The target is an arsenate reductase from Spirochaetaceae, or possibly one domain of it: MLQIIGTPKCRETQKAIRWCKERRIDFQFINLSEKKLSEKEYESIFRSSEPEEYIDSEGAYYKKNGYAWRDFNPQEEVVDHPELLKTPILRYKMKTHSGFDDSFILEGQS

The starting design is a 75-residue minibinder: NNMSDAEKVRLIRRLVREQPDAAGPDFEEMLDALERAVARGDEKRIRRIIRAYPELEDEMPEGFARRVRAILEAQ

In silico complex, binder last:
Amino acid sequence: MLQIIGTPKCRETQKAIRWCKERRIDFQFINLSEKKLSEKEYESIFRSSEPEEYIDSEGAYYKKNGYAWRDFNPQEEVVDHPELLKTPILRYKMKTHSGFDDSFILEGQS
Amino acid sequence: NNMSDAEKVRLIRRLVREQPDAAGPDFEEMLDALERAVARGDEKRIRRIIRAYPELEDEMPEGFARRVRAILEAQ
């Protein structure tokens, strides 16, 4: 089953949820506003990804809090600060994609 | 005239020398990181730092912040 990981306030997460509902694609929504994922869970989700793929360096939170010039461990930092993530995170059968991507979703349906 | 990223760093350091109390420790940390990124040719980090710079302007005199932004946005 497809997992959509994000927050209800994220416009791209809302778009992914709506896109799936319109096409009757089954999914589980994991709401990061209600559920805190552990560092080990993020390690599993992102283990073959570079930080540039899942950290939203264009986001206001990233820029306002100096992440552009601070050293930080991305997988540790997102535990307490999921605002750093490029949401939605799409996950299916151990594959992960950061951001809305209809091709990723459709590939999981074949 | 195109202004290289190395020239931008040099001009901003000159501005800091002219007004040493205008920038706080966060700006100095950013400038050090920007200088290191320029020295390495790390174009992605240079761009990310420059896009984030406006978040520091609240902590600076308006005139100083305006001059820094003009340098960073120069072509």

The site combines a short helical stretch of the target, Tyr62 to Asn65, with loop residues on either side: Ser57, Glu58 and Gly66 to Asp71. The binder meets it with its second and third helices, gathering Glu29, Met30, Ala33, Ile49, Ala52 and Leu56 around the target's Trp69.

All structures and effects on binding described here come from computer predictions rather than measurements. Each trial modifies the template, meaning the best design so far, and is compared with it.

## Trial 1: Arg45→Tyr

Arg45, in the binder's third helix, hydrogen-bonds to the backbone of the target's Ala68. With tyrosine there, the design is expected to be a weaker binder. The model cannot place it reliably, perhaps because a rigid ring cannot reproduce arginine's flexible reach to the backbone.

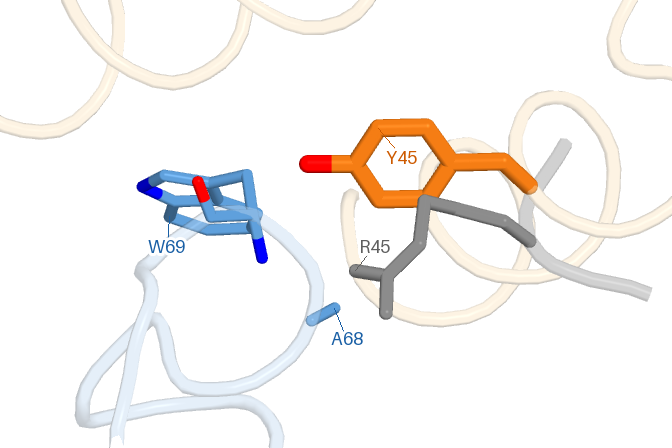
Arg45→Tyr beside the target's Ala68 and Trp69, with the old side chain gray, the new one orange and target residues blue. The close-ups each come from a single predicted structure, whose polar contacts are dashed; some don't hold up in repeat predictions, and the text doesn't count them.

## Trial 2: Gln19→Phe, Ala52→Gly, Pro54→Gly, Glu55→Gln

In the third helix, Ala52 touches the target's Lys63 and Trp69, and Glu55 lies against Lys63 and Lys64. Neighboring Pro54 and the loop residue Gln19 make no lasting contact. By the model, this combination is less likely to bind, and its position is uncertain. Two glycines could loosen the helix, though no single replacement can be blamed.

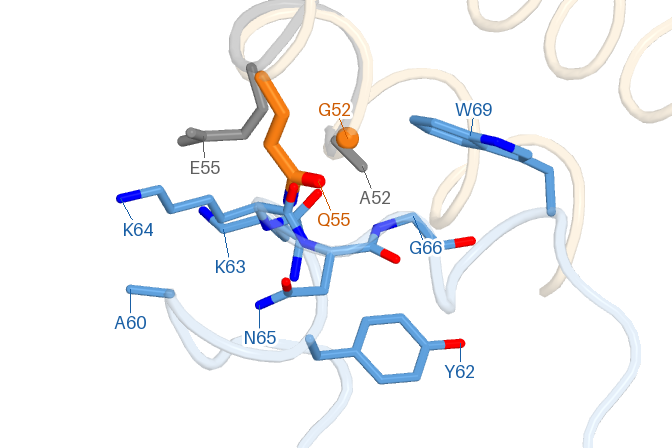
Glu55→Gln and Ala52→Gly overlaid on the template's pose, near the target's Lys63, Lys64 and Trp69.

## Trial 3: Ala33→Met

Ala33, in the second helix, rests its methyl group against the target's Trp69. Methionine makes for a much weaker predicted binder, with no dependable placement. The longer side chain probably takes up room the tryptophan needs.

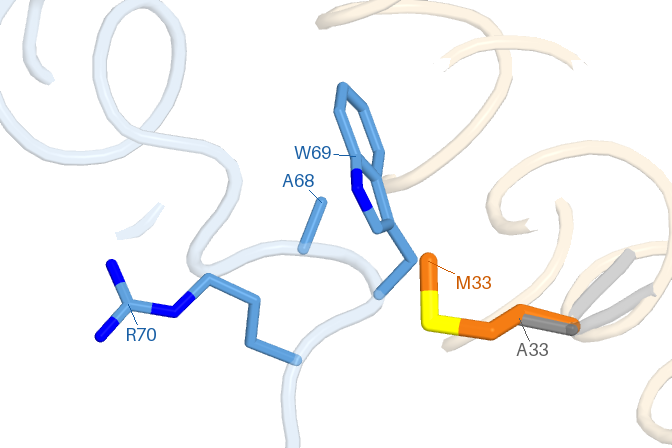
Ala33→Met overlaid on the template's pose, with the target's Ala68, Trp69 and Arg70.

## Trial 4: Arg45→Asn, Arg48→Glu, Ala52→Pro, Glu55→Asp

All four sit in the third helix. On the target, Arg45 bonds to Ala68, Arg48 touches Tyr62, Ala52 meets Lys63 and Trp69, and Glu55 meets both lysines. The model rates the variant far less likely to bind and finds no settled arrangement. Proline may distort the helix and the shorter side chains may lose reach, but these effects cannot be separated.

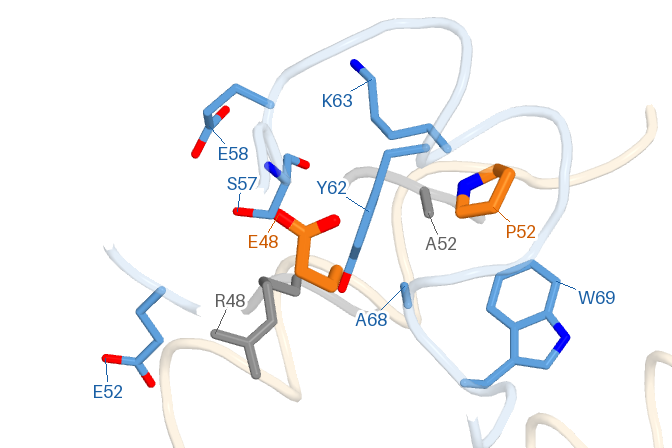
Ala52→Pro and Arg48→Glu overlaid on the template's pose, near the target's Ser57, Tyr62, Lys63 and Trp69.

## Trial 5: Arg45→Trp

Tryptophan replaces the arginine that bonds to the backbone of the target's Ala68. Weaker binding is expected, and the docking is again uncertain. With both aromatic replacements falling short, a long, flexible hydrogen-bond donor seems more useful here than a broad ring.

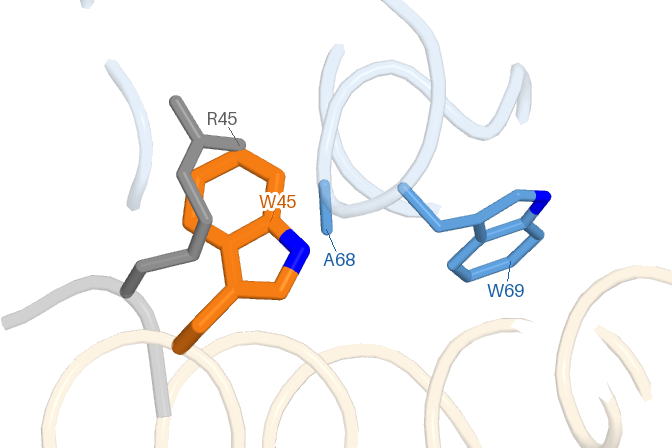
Arg45→Trp with the target's Ala68 and Trp69.

## Trial 6: Glu29→Gln

Glu29, in the second helix, lies against the target's Trp69. This variant is expected to be a stronger binder and becomes the template. Gln29 keeps the contact, while the binder's Ile49 loses touch with Trp69. A neutral amide of similar size may be easier to shield from water beside the ring than a charged carboxylate.

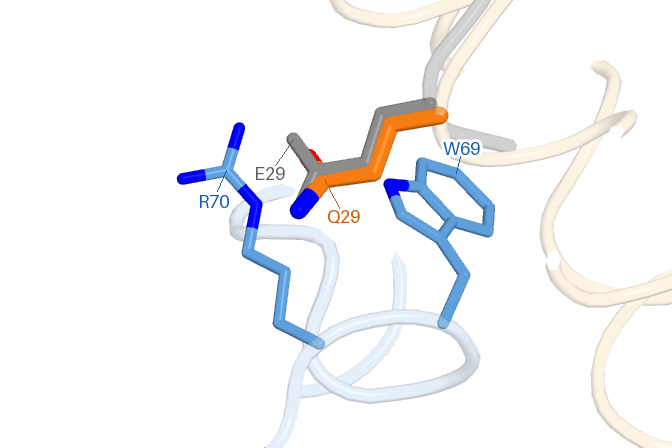
Glu29→Gln next to the target's Trp69 and Arg70.

## Trial 7: Glu55→Gln

Glu55 lies against the target's Lys63 and Lys64, and this time it is replaced alone. Binding becomes far less likely, by the model, which cannot settle on a placement. In this template, the negative charge may help hold the third helix near the lysines.

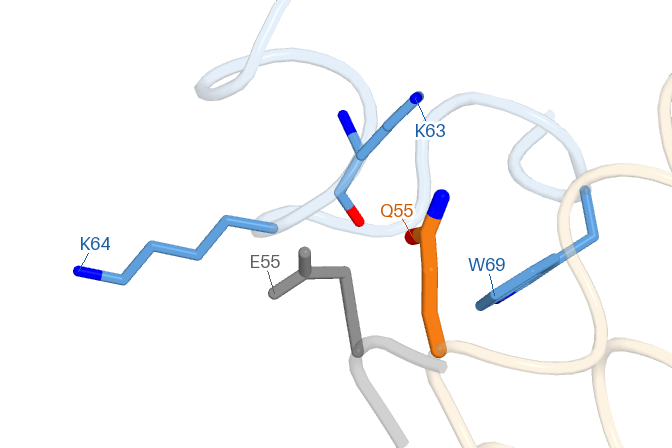
Glu55→Gln with the target's Lys63, Lys64 and Trp69.

## Trial 8: Ala33→Met

Ala33 still touches the target's Trp69, now with Gln29 one helical turn away. The methionine variant is once more expected to be a much weaker binder, and its position is unresolved. The repeat supports the idea that space here is tight.

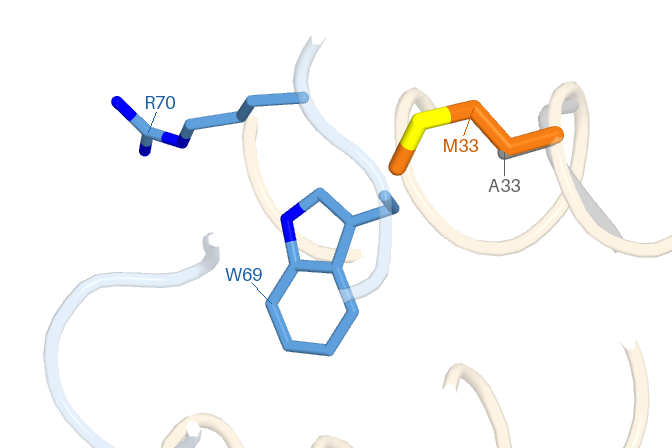
Ala33→Met overlaid on the template's pose, beside the target's Trp69 and Arg70.

## Trial 9: Ile49→Glu

Ile49, in the third helix, makes a nonpolar contact with the target's Ala68. Glutamate leaves the design far less likely to bind, according to the model. No reliable complex emerges, plausibly because a charge now occupies a hydrophobic spot.

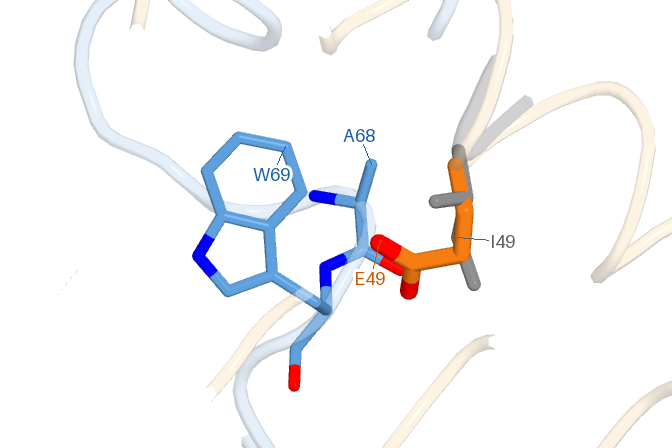
Ile49→Glu overlaid on the template's pose, with the target's Ala68 and Trp69.

## Trial 10: Arg48→Asn

In the current template, the third helix's Arg48 leans on the target's Ser57. Asparagine gives a design that is more likely to bind, by the model, and it is carried forward. Asn48 only grazes the target's Ser57, Tyr62 and Ala68, and the binder's Arg51 loses its salt bridge to Glu58. These contacts do not explain the gain, though shedding bulk or positive charge near a lysine-bearing surface might help.

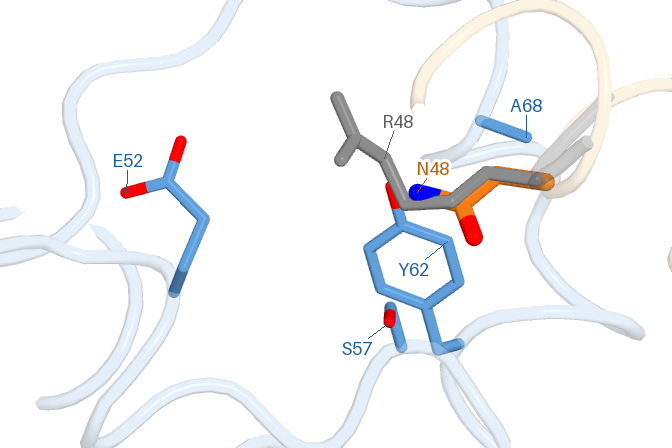
Arg48→Asn among the target's Glu52, Ser57, Tyr62 and Ala68.

## Trial 11: Glu55→Gln

With Asn48 in place, Glu55 still touches the target's Lys63 and Lys64. A much weaker binder is predicted from this replacement. Gln55 keeps Lys64 but loses Lys63, again suggesting that the charge matters in these surroundings.

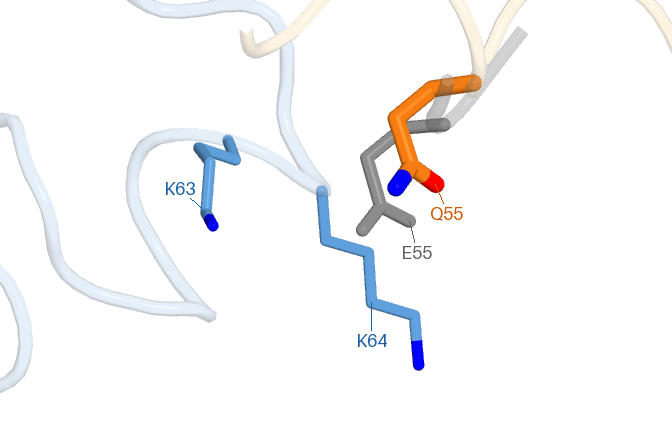
Glu55→Gln beside the target's Lys63 and Lys64.

## Trial 12: Ile49→Leu, Arg51→Leu, Glu55→Asp, Leu56→Asp

Along the third helix, Ile49 touches the target's Ala68, Arg51 meets Glu58 and Lys63, Glu55 meets both lysines, and Leu56 rests on Trp69. The variant is expected to bind far more weakly, and the model cannot position it with confidence. Putting a charge beside Trp69 and removing one near Glu58 are both plausible costs, but neither is tested alone.

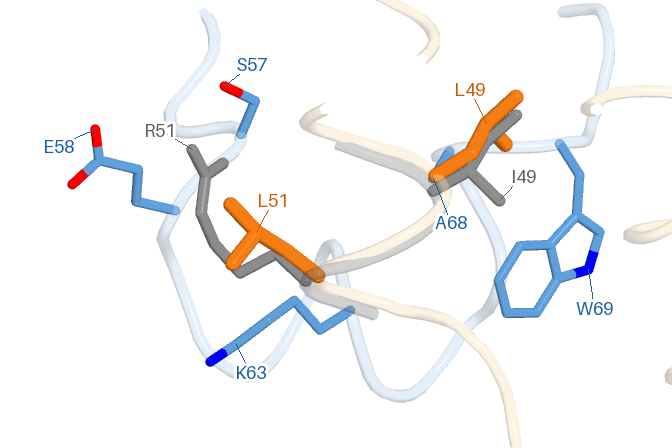
Arg51→Leu and Ile49→Leu overlaid on the template's pose, near the target's Glu58, Lys63, Ala68 and Trp69.

## Trial 13: Ala52→Phe

The binder's Ala52 sits against both Lys63 and Trp69 of the target. With phenylalanine, the model finds binding far less likely and offers no trustworthy placement. The ring is probably too large for the space between them.

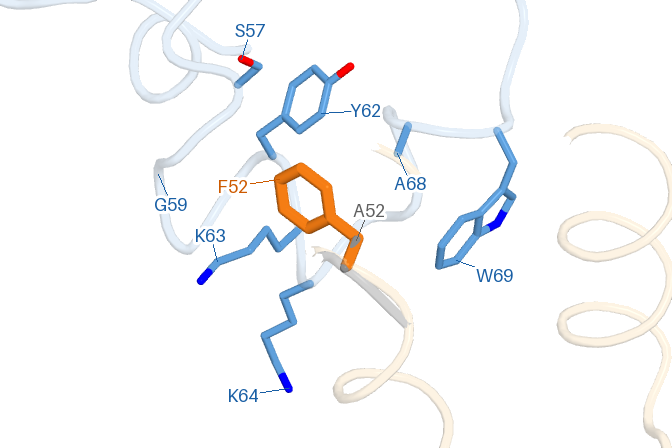
Ala52→Phe overlaid on the template's pose, near the target's Tyr62, Lys63, Lys64 and Trp69.

## Trial 14: Glu55→Asn

Glu55, which contacts the target's Lys63 and Lys64, becomes a shorter, neutral residue. The result is expected to be a weaker binder, although the drop is smaller than with glutamine. Asn55 touches only Lys64, while the binder's Arg51 regains its salt bridge to Glu58. That bridge may partly offset the lost charge and Lys63 contact.

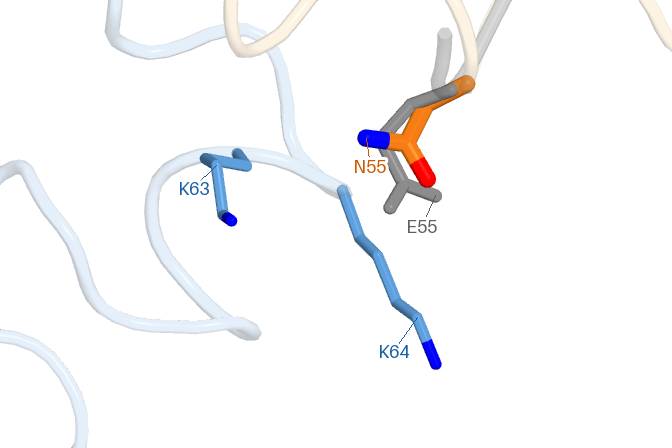
Glu55→Asn with the target's Lys63 and Lys64.

## Trial 15: Asp5→Tyr, Ala52→Asp, Tyr53→Trp, Glu55→Gln

Asp5, in the first helix, has no lasting target contact. In the third, Ala52 touches the target's Lys63 and Trp69, Tyr53 brushes Trp69, and Glu55 meets both lysines. By the model, this design is more likely to bind, and it becomes the template.

Asp52 keeps both of alanine's contacts, Trp53 still only brushes Trp69, and Tyr5 makes no steady contact. Gln55 now hydrogen-bonds to the backbone of Lys63 and lies against Trp69. Elsewhere, the binder's Gln29 reaches Arg70, Arg36 forms a salt bridge with Asp71, and Arg51 bonds to the backbone of Ser57 while no longer packing against Glu58.

Since Glu55→Gln alone is unfavorable, its context evidently matters. Asp52 may supply the negative charge near Lys63, freeing position 55 for a backbone bond, but no variant isolates that effect.

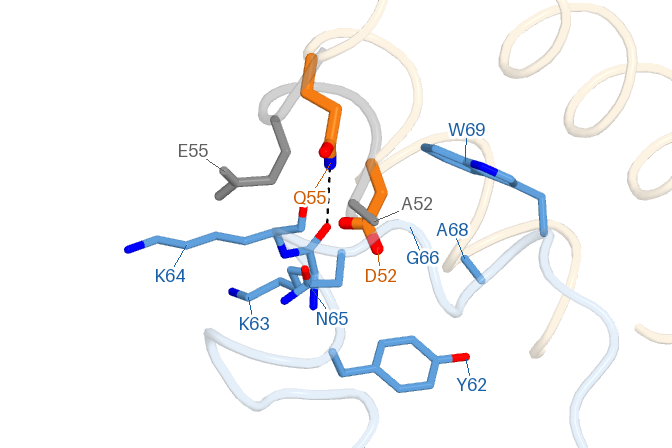
Ala52→Asp and Glu55→Gln near the target's Tyr62, Lys63, Lys64 and Trp69.

## Trial 16: Ile49→Leu

Ile49 touches the target's Ala68, and leucine is equally hydrophobic but branches differently. The model expects a weaker binder. Leu49 reaches both Ala68 and Trp69, but the binder's Gln29 loses Arg70 and Asp52 loses Trp69. The new shape may nudge the target's loop away from its other partners.

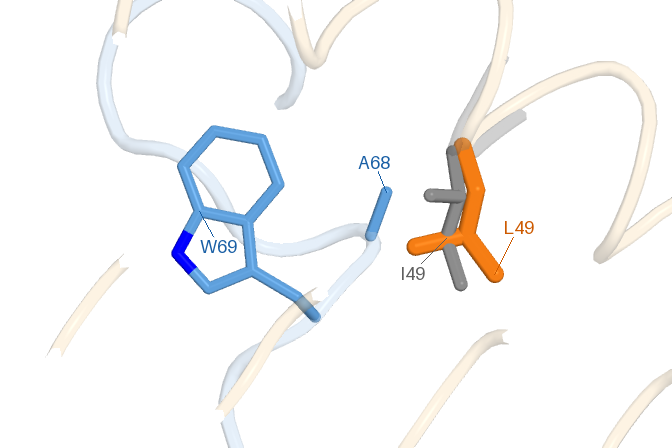
Ile49→Leu beside the target's Ala68 and Trp69.

## The best design and what the site favors

The best design comes from trial 15 and carries Asp5→Tyr, Glu29→Gln, Arg48→Asn, Ala52→Asp, Tyr53→Trp and Glu55→Gln. Its interface is modelled with confidence, and it is expected to be a much stronger binder than the starting design.

Its sequence is: NNMSYAEKVRLIRRLVREQPDAAGPDFEQMLDALERAVARGDEKRIRNIIRDWPQLEDEMPEGFARRVRAILEAQ

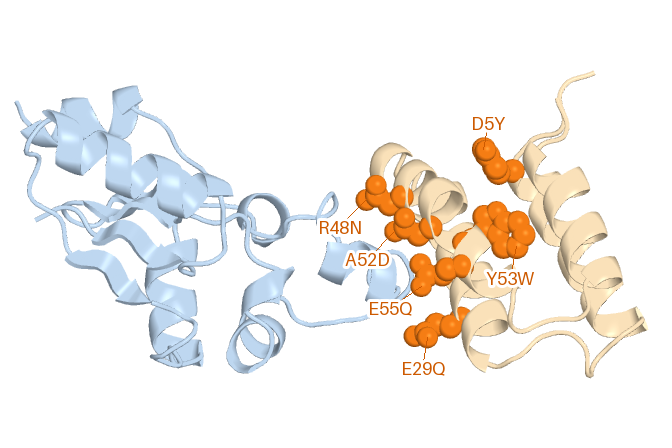
The whole final complex, with the target pale blue, the binder pale orange and side chains that differ from the start as orange spheres.

The predictions favor a close fit around the target's Trp69, formed by the binder's Gln29, Met30, Ala33, Asp52, Gln55 and Leu56. Position 29 does better with a neutral amide than with glutamate, and positions 33 and 52 appear to need compact side chains. Against the target's Ala68, position 49 prefers isoleucine to either leucine or glutamate.

Around this center, the modelled interface uses the binder's arginines: Arg45 bonds to the backbone of Ala68, Arg36 pairs with Asp71, and Arg51 engages Ser57 and Glu58 despite lying near the like-charged Lys63. Only Arg45 is tested alone. Position 48 does better with asparagine than arginine. An acidic residue near the target's Lys63 also seems favored, either Glu55 or, in the final combination, Asp52.

The predictions argue against bulk at 33 or 52, aromatic rings at 45, a negative charge at 49, and neutralizing Glu55 on its own.